The starting design is an 88-residue minibinder that lays two helices and a loop against a RelE/ParE family toxin from Nitrospirota, part of a type II toxin-antitoxin system. The structures and binding outcomes here are all computed predictions, and none has been measured by experiment.

Target sequence: MGWEVWLYQSVRGDSPIEAFLDDLPIKARAKCIAYLEALEEHGFELPRSFIAKLRGNIWELRPEWAGTEYRLFYVAMVGRRFVVLHAITKKSQKVKAKDIELAEARHNEILERWHHETTPPIRPRTE

Starting binder: MKKEEKKKSEMEGLPEIEKIFKKAEGEDEEYRWESVLLIIKVAKKYGFSKKKIREIVKEFMKYPGEEDDSEDLKDALDLVDISMIGKQ

Predicted complex (target, then binder):
Amino acid sequence: MGWEVWLYQSVRGDSPIEAFLDDLPIKARAKCIAYLEALEEHGFELPRSFIAKLRGNIWELRPEWAGTEYRLFYVAMVGRRFVVLHAITKKSQKVKAKDIELAEARHNEILERWHHETTPPIRPRTE
Amino acid sequence: MKKEEKKKSEMEGLPEIEKIFKKAEGEDEEYRWESVLLIIKVAKKYGFSKKKIREIVKEFMKYPGEEDDSEDLKDALDLVDISMIGKQ
């Protein structure tokens, strides 16, 4: 096992990424899970059809099902962890700046909350 | 390692995989697709090759009846290929 995949968790204890996955068509969710498991296994060694670097240490995982593209934005953090910050159904040729900005904001939020003892800023992908 | 050791490892995994098959009986489509992912994960743990994992998943997609949805089969095998990237 090479890496752990974790999810951004809000101050209320919710993960928007979990909600996104739960709302997907069943097969699309299975695809995203398979991609997340591949990320756990291979990390940065995944082919560029699976992952791409964006900016500010933000990466995207690139699942596809039935002609619909999905994007899961993540960052590498200490302890061989990938933290998924944001997830979208891609509706245009390019990922919008607002989505990258949200991922960056959540990364900064995680760093600010890192030492809090109340609601942890991340949760394991698998409970 | 040796062919015999790999076969013994696979034999140890088959009961666990069969249990997944049986637990999926009568469950909804969501459970069915979660079961496909679990089957792949377990089969990888016990050292099954990509070809054998594809065969197991193909069997699962027809279990316990004769459901033959070519789109579902294609999608399930795609999950195997994703999970087995860089392996043969």

The binder's W33 and L37, on helix 2, and L79 and I82, on helix 4, cover a target helix around I26 to Y35. In the loop beyond, binder I85 rests on target P47 and F50, and salt bridges line the edges. Below, residues belong to the binder unless marked as the target's.

The first candidate combines E29F, K44R and D72W. E29 grazes target I26, while K44 and D72 form salt bridges with target E41 and K27. The predicted effect is much weaker binding. No reliable pose emerges, so the cause is unclear, though tryptophan cannot replace D72's charge.

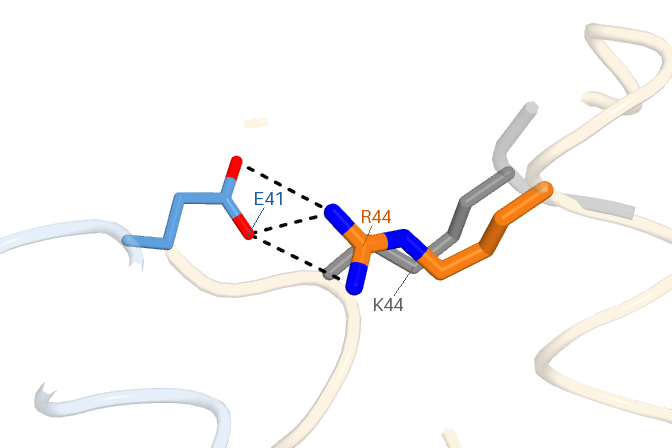
K44R beside target E41, with the old side chain gray, the new one orange and the target blue. Here and below, any dashes link polar atoms that lie close in one sampled model; only those that persist from model to model count as bonds in the text.

Next come E30M, L37V, D75N and I85M. E30 and D75 pair with target R29 and K27, L37 covers target A30, I33 and A34, and I85 meets target P47 and F50. The predicted outcome is a large loss of binding. The complex is too uncertain to read, but removing two acids facing basic residues may hurt.

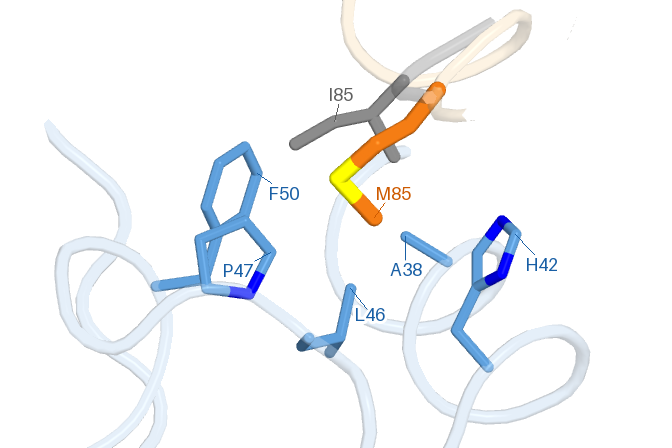
I85M near target H42, P47 and F50.

D78E, S83I and I85V change a residue skimming target K31, another skimming target A34 and E41, and the loop contact with target P47 and F50. The modeled effect is favorable, and this becomes the running best. E78 forms a salt bridge with target K31, and I83 packs against target A34 and E37. V85 keeps its predecessor's contacts and adds a backbone hydrogen bond to target H42. Fuller packing and the new charge pair plausibly share the credit.

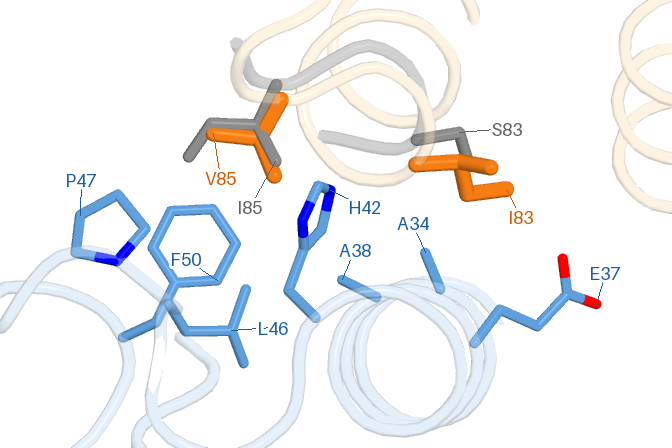
I85V and S83I among target A34, E37, H42, P47 and F50.

Building on that, W33Y, D72G and L79Y alter the cover over target I26 and K27, a bridge to target K27, and the packing on target A30 and K31. Binding is expected to get much weaker. Both tyrosines keep the old contacts, and Y79 adds target A34, but G72 loses the bridge and D75 stops packing on target K27. A looser hold on that lysine may contribute.

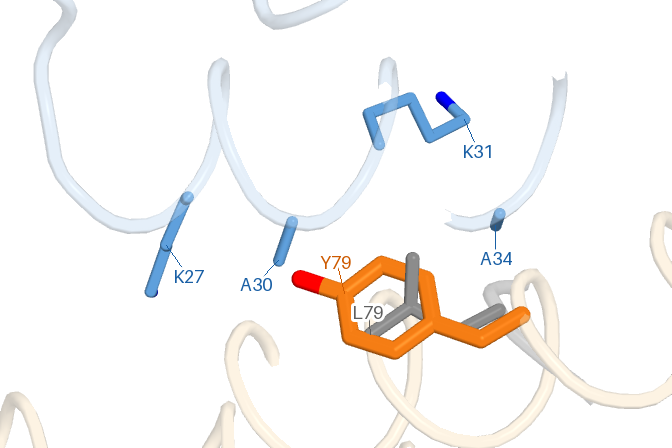
L79Y beside target K27, A30, K31 and A34.

E29M, E30Q, D75Y and E78D replace four acids, which touch target I26 (lightly), R29, K27 and K31 respectively. The computed result is a loss of binding. D78 keeps its bridge, and Y75 touches target K27, K31 and W65, while E34 takes over pairing with target R29. The new contacts may not repay D75's lost salt bridge.

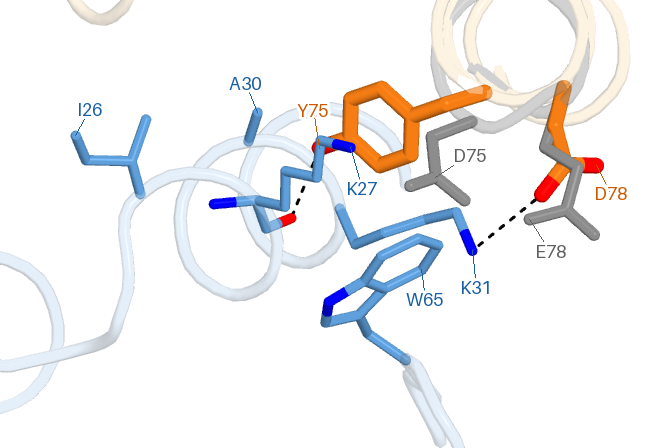
D75Y and E78D near target K27, K31 and W65.

K44E, D72N and E78G change the partners of target E41, K27 and K31. The predicted effect is strongly unfavorable, with no dependable pose. Giving up three salt bridges while setting acid against acid is a plausible cause.

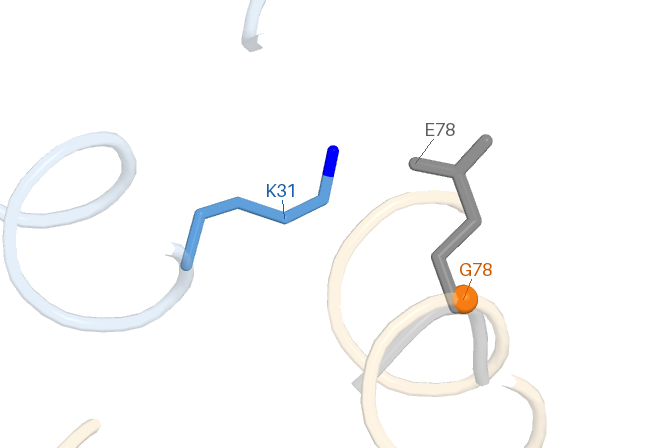
E78G beside target K31, overlaid on the earlier design's pose.

E29W, L79Y and V85T alter the light touch on target I26, the packing on target A30 and K31, and the loop over target P47 and F50. Binding is predicted to get far weaker. The model finds no convincing placement, leaving no contacts to explain why.

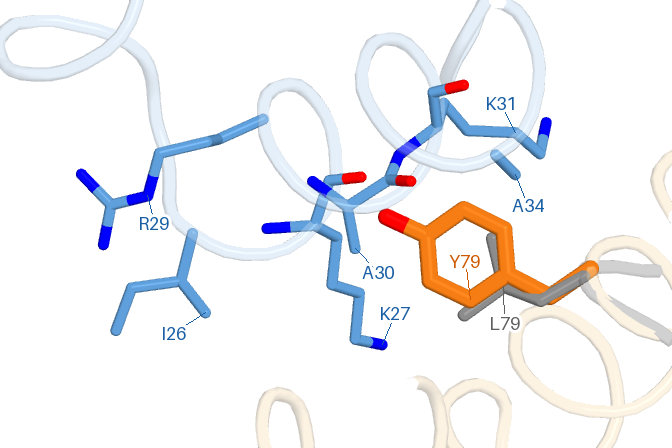
L79Y near target A30, K31 and A34, overlaid on the earlier design's pose.

E71S, L79V and V85T change a residue brushing target K27 and those same two hydrophobic contacts. The modeled outcome is a large loss of binding. V79 still meets target A30 and K31, but T85 no longer packs on target P47. Threonine is about valine's size, so its hydroxyl may suit this nonpolar patch poorly, though the other mutations could matter too.

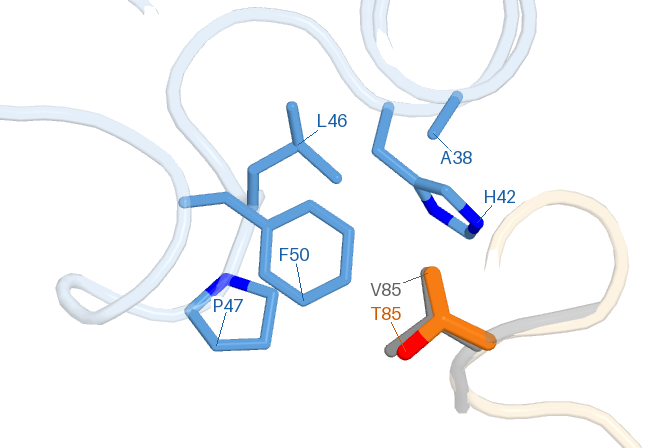
V85T beside target H42, P47 and F50.

E30L, D72E, L79F and I83L replace the partners of target R29 and K27, plus residues packing on target A30 and K31 and on target A34 and E37. The computed effect is very unfavorable. F79 keeps its contacts, but L30 and E72 form no bridges, L83 loses target E37, and D75 no longer packs on target K27. Several small losses may add up.

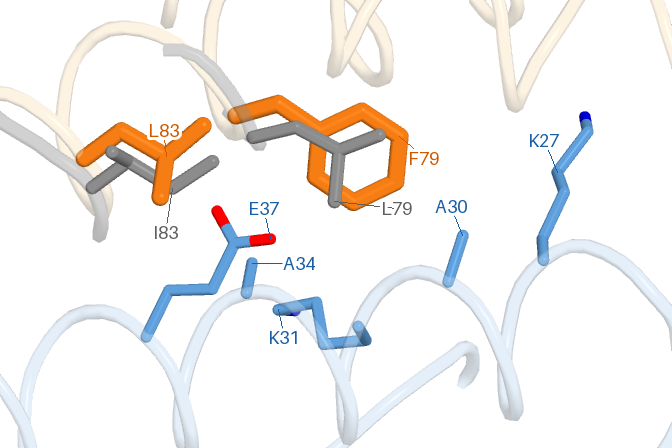
L79F and I83L near target A30, K31, A34 and E37.

E29D, L37A, E71K and D72N affect light contacts with target I26 and K27, the leucine on target A30 and I33, and a bridge to target K27. Binding is predicted to weaken sharply, and no pose is trustworthy. Alanine could leave a hollow, while K71 could repel target K27.

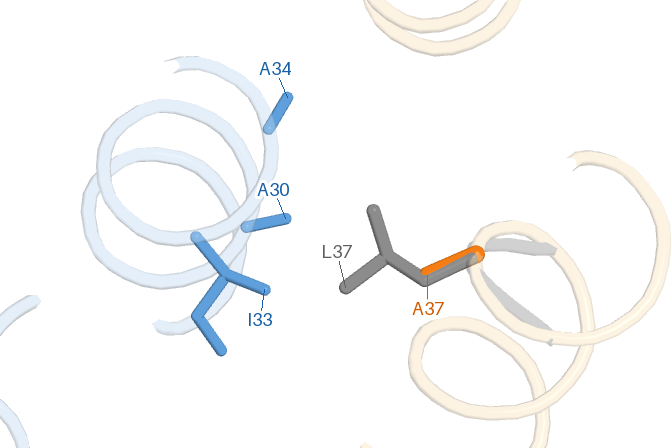
L37A beside target A30, I33 and A34, overlaid on the earlier design's pose.

E30K, L37A, K41E and V85T change the partner of target R29, that same leucine, a lysine grazing target E37, and the valine on target P47 and F50. The expected outcome is a large loss of binding. The placement is unresolved, but both charge reversals would bring like charges together.

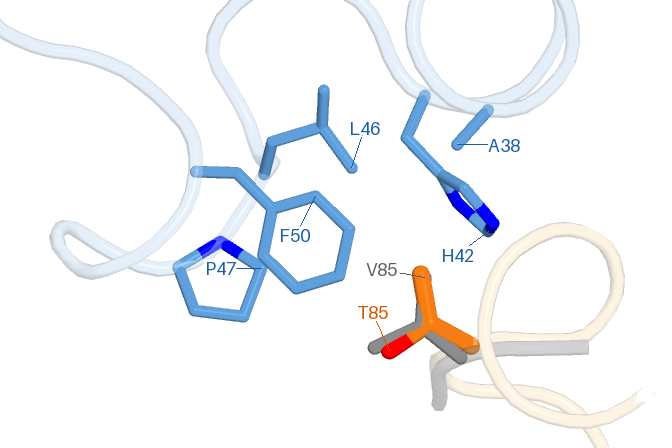
V85T near target H42, P47 and F50.

E78N, I82F and V85D alter the bridge to target K31, the isoleucine nestled among target K31, A34, Y35 and F50, and the neighboring loop contact. The predicted effect is highly unfavorable. No credible complex forms; phenylalanine may crowd its site, and aspartate is costly to bury.

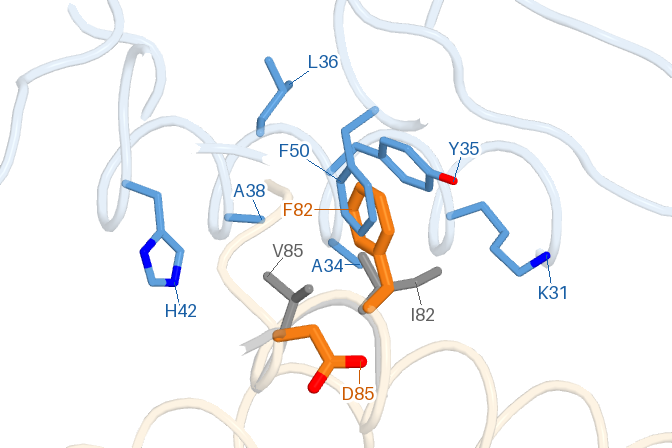
I82F and V85D among target K31, A34, Y35 and F50, overlaid on the earlier design's pose.

E29D, L37V and D75E adjust the residue brushing target I26, the leucine on target A30 and I33, and a bridge to target K27. Binding is expected to get weaker. E75 keeps the bridge and hydrogen-bonds to target W65, but V37 loses target I33. K41 now pairs with target E37, though close to target R125. Valine's shorter reach is one reasonable suspect.

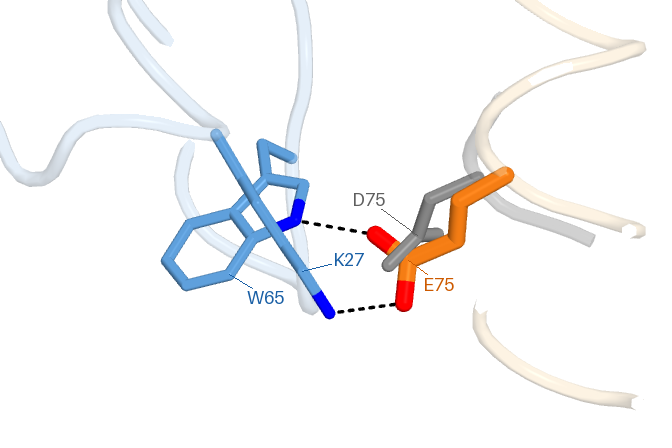
D75E beside target K27 and W65.

E29M, K41Y and I83L change light contacts with target I26 and E37, and the packing on target A34 and E37. The computed outcome is a steep loss of binding. L83 keeps both contacts and Y41 makes no lasting ones, while V85 loses its hydrogen bond to target H42 and K87 its packing on target E41. The loop may be unsettled, but the contacts hardly explain so large a drop.

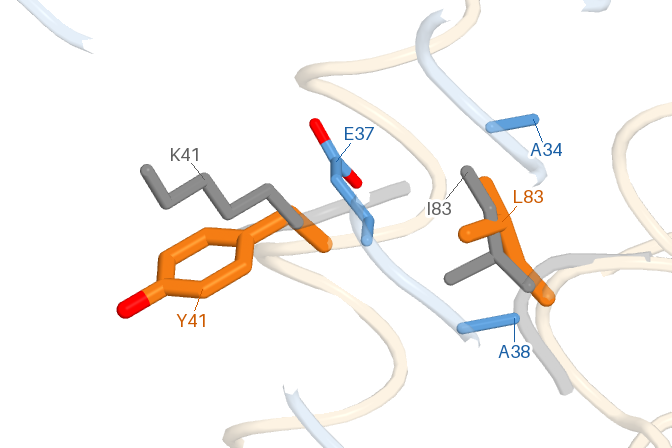
I83L and K41Y near target A34, E37 and A38.

E30Y, K41L and D72N replace the partners of target R29 and K27 and the lysine skimming target E37. The predicted effect is about neutral, so the running best stands. Y30 packs on target I26, L41 packs on target E37, and N72 hydrogen-bonds to target K27. With E34 bridging to target R29, these contacts seem to offset the lost pairs.

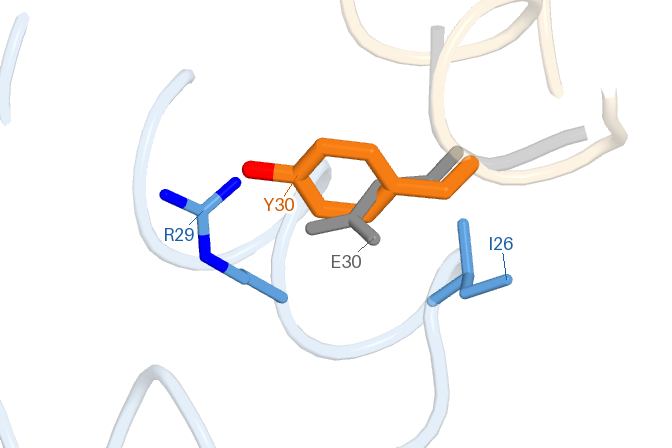
E30Y beside target I26 and R29.

E30I, I82R and I83H alter the contact with target I26 and R29 and both isoleucines around target A34. Binding is expected to get far weaker. No firm pose appears, perhaps because polar side chains fit badly where the isoleucines packed.

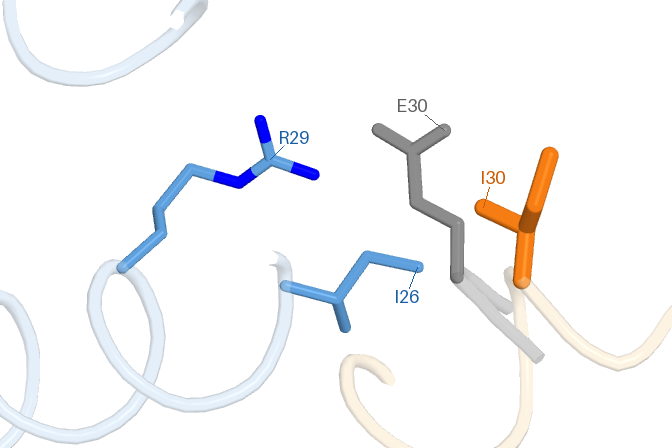
E30I near target I26 and R29, overlaid on the earlier design's pose.

K2S, E18K, K41R and K44V change two residues with no stable target contact, the lysine grazing target E37, and the bridge to target E41. The modeled outcome is a gain in binding, making this the running best. S2 and K18 stay out of contact, V44 only brushes target E41, and R41 sits near the like-charged target R125. L79 adds target A34, K87 shifts onto target H42, and the backbone hydrogen bond to that histidine passes from V85 to I83. The mutated residues' own contacts do not explain the gain; a subtle reseating might.

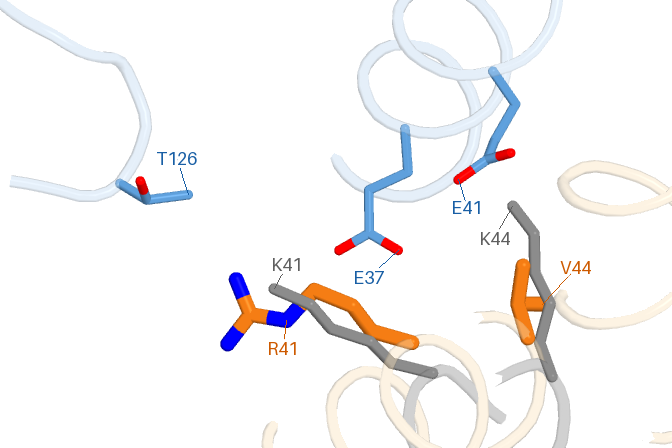
K41R and K44V near target E37, E41 and T126.

That candidate is the best overall, with a confidently modeled interface and far stronger predicted binding than the start. It carries K2S, E18K, K41R, K44V, D78E, S83I and I85V.

Final binder: MSKEEKKKSEMEGLPEIKKIFKKAEGEDEEYRWESVLLIIRVAVKYGFSKKKIREIVKEFMKYPGEEDDSEDLKDALELVDIIMVGKQ

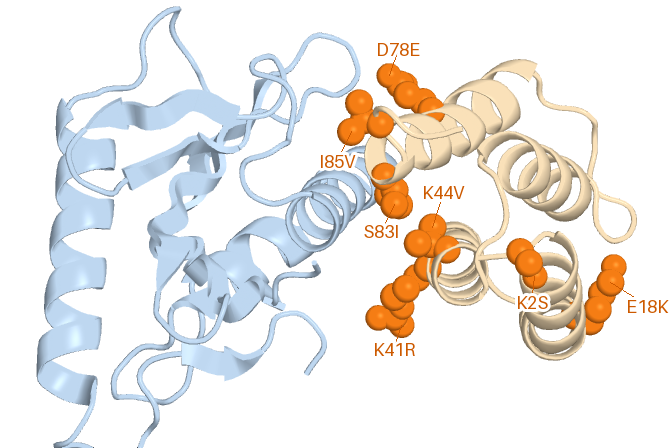
The final complex, with the target pale blue, the binder pale orange and side chains that differ from the start as orange spheres.

Because mutations always came in groups, lessons about single positions are inferences. The predictions favor a hydrophobic center: W33 over target I26 and K27, leucines at 37 and 79 around target A30 and A34, isoleucines at 82 and 83, and a nonpolar residue such as valine at 85 on target P47 and F50. Around it, they favor acids facing the target's bases, with E30 at target R29, D72 and D75 at target K27, and E78 at target K31. The bridges from 30 and 72 appear replaceable when other contacts compensate, and the one from 44 appears dispensable. The predictions argue against shortening L37, resizing L79, putting polar side chains at 82, 83 or 85, and stripping away several salt bridges without compensation.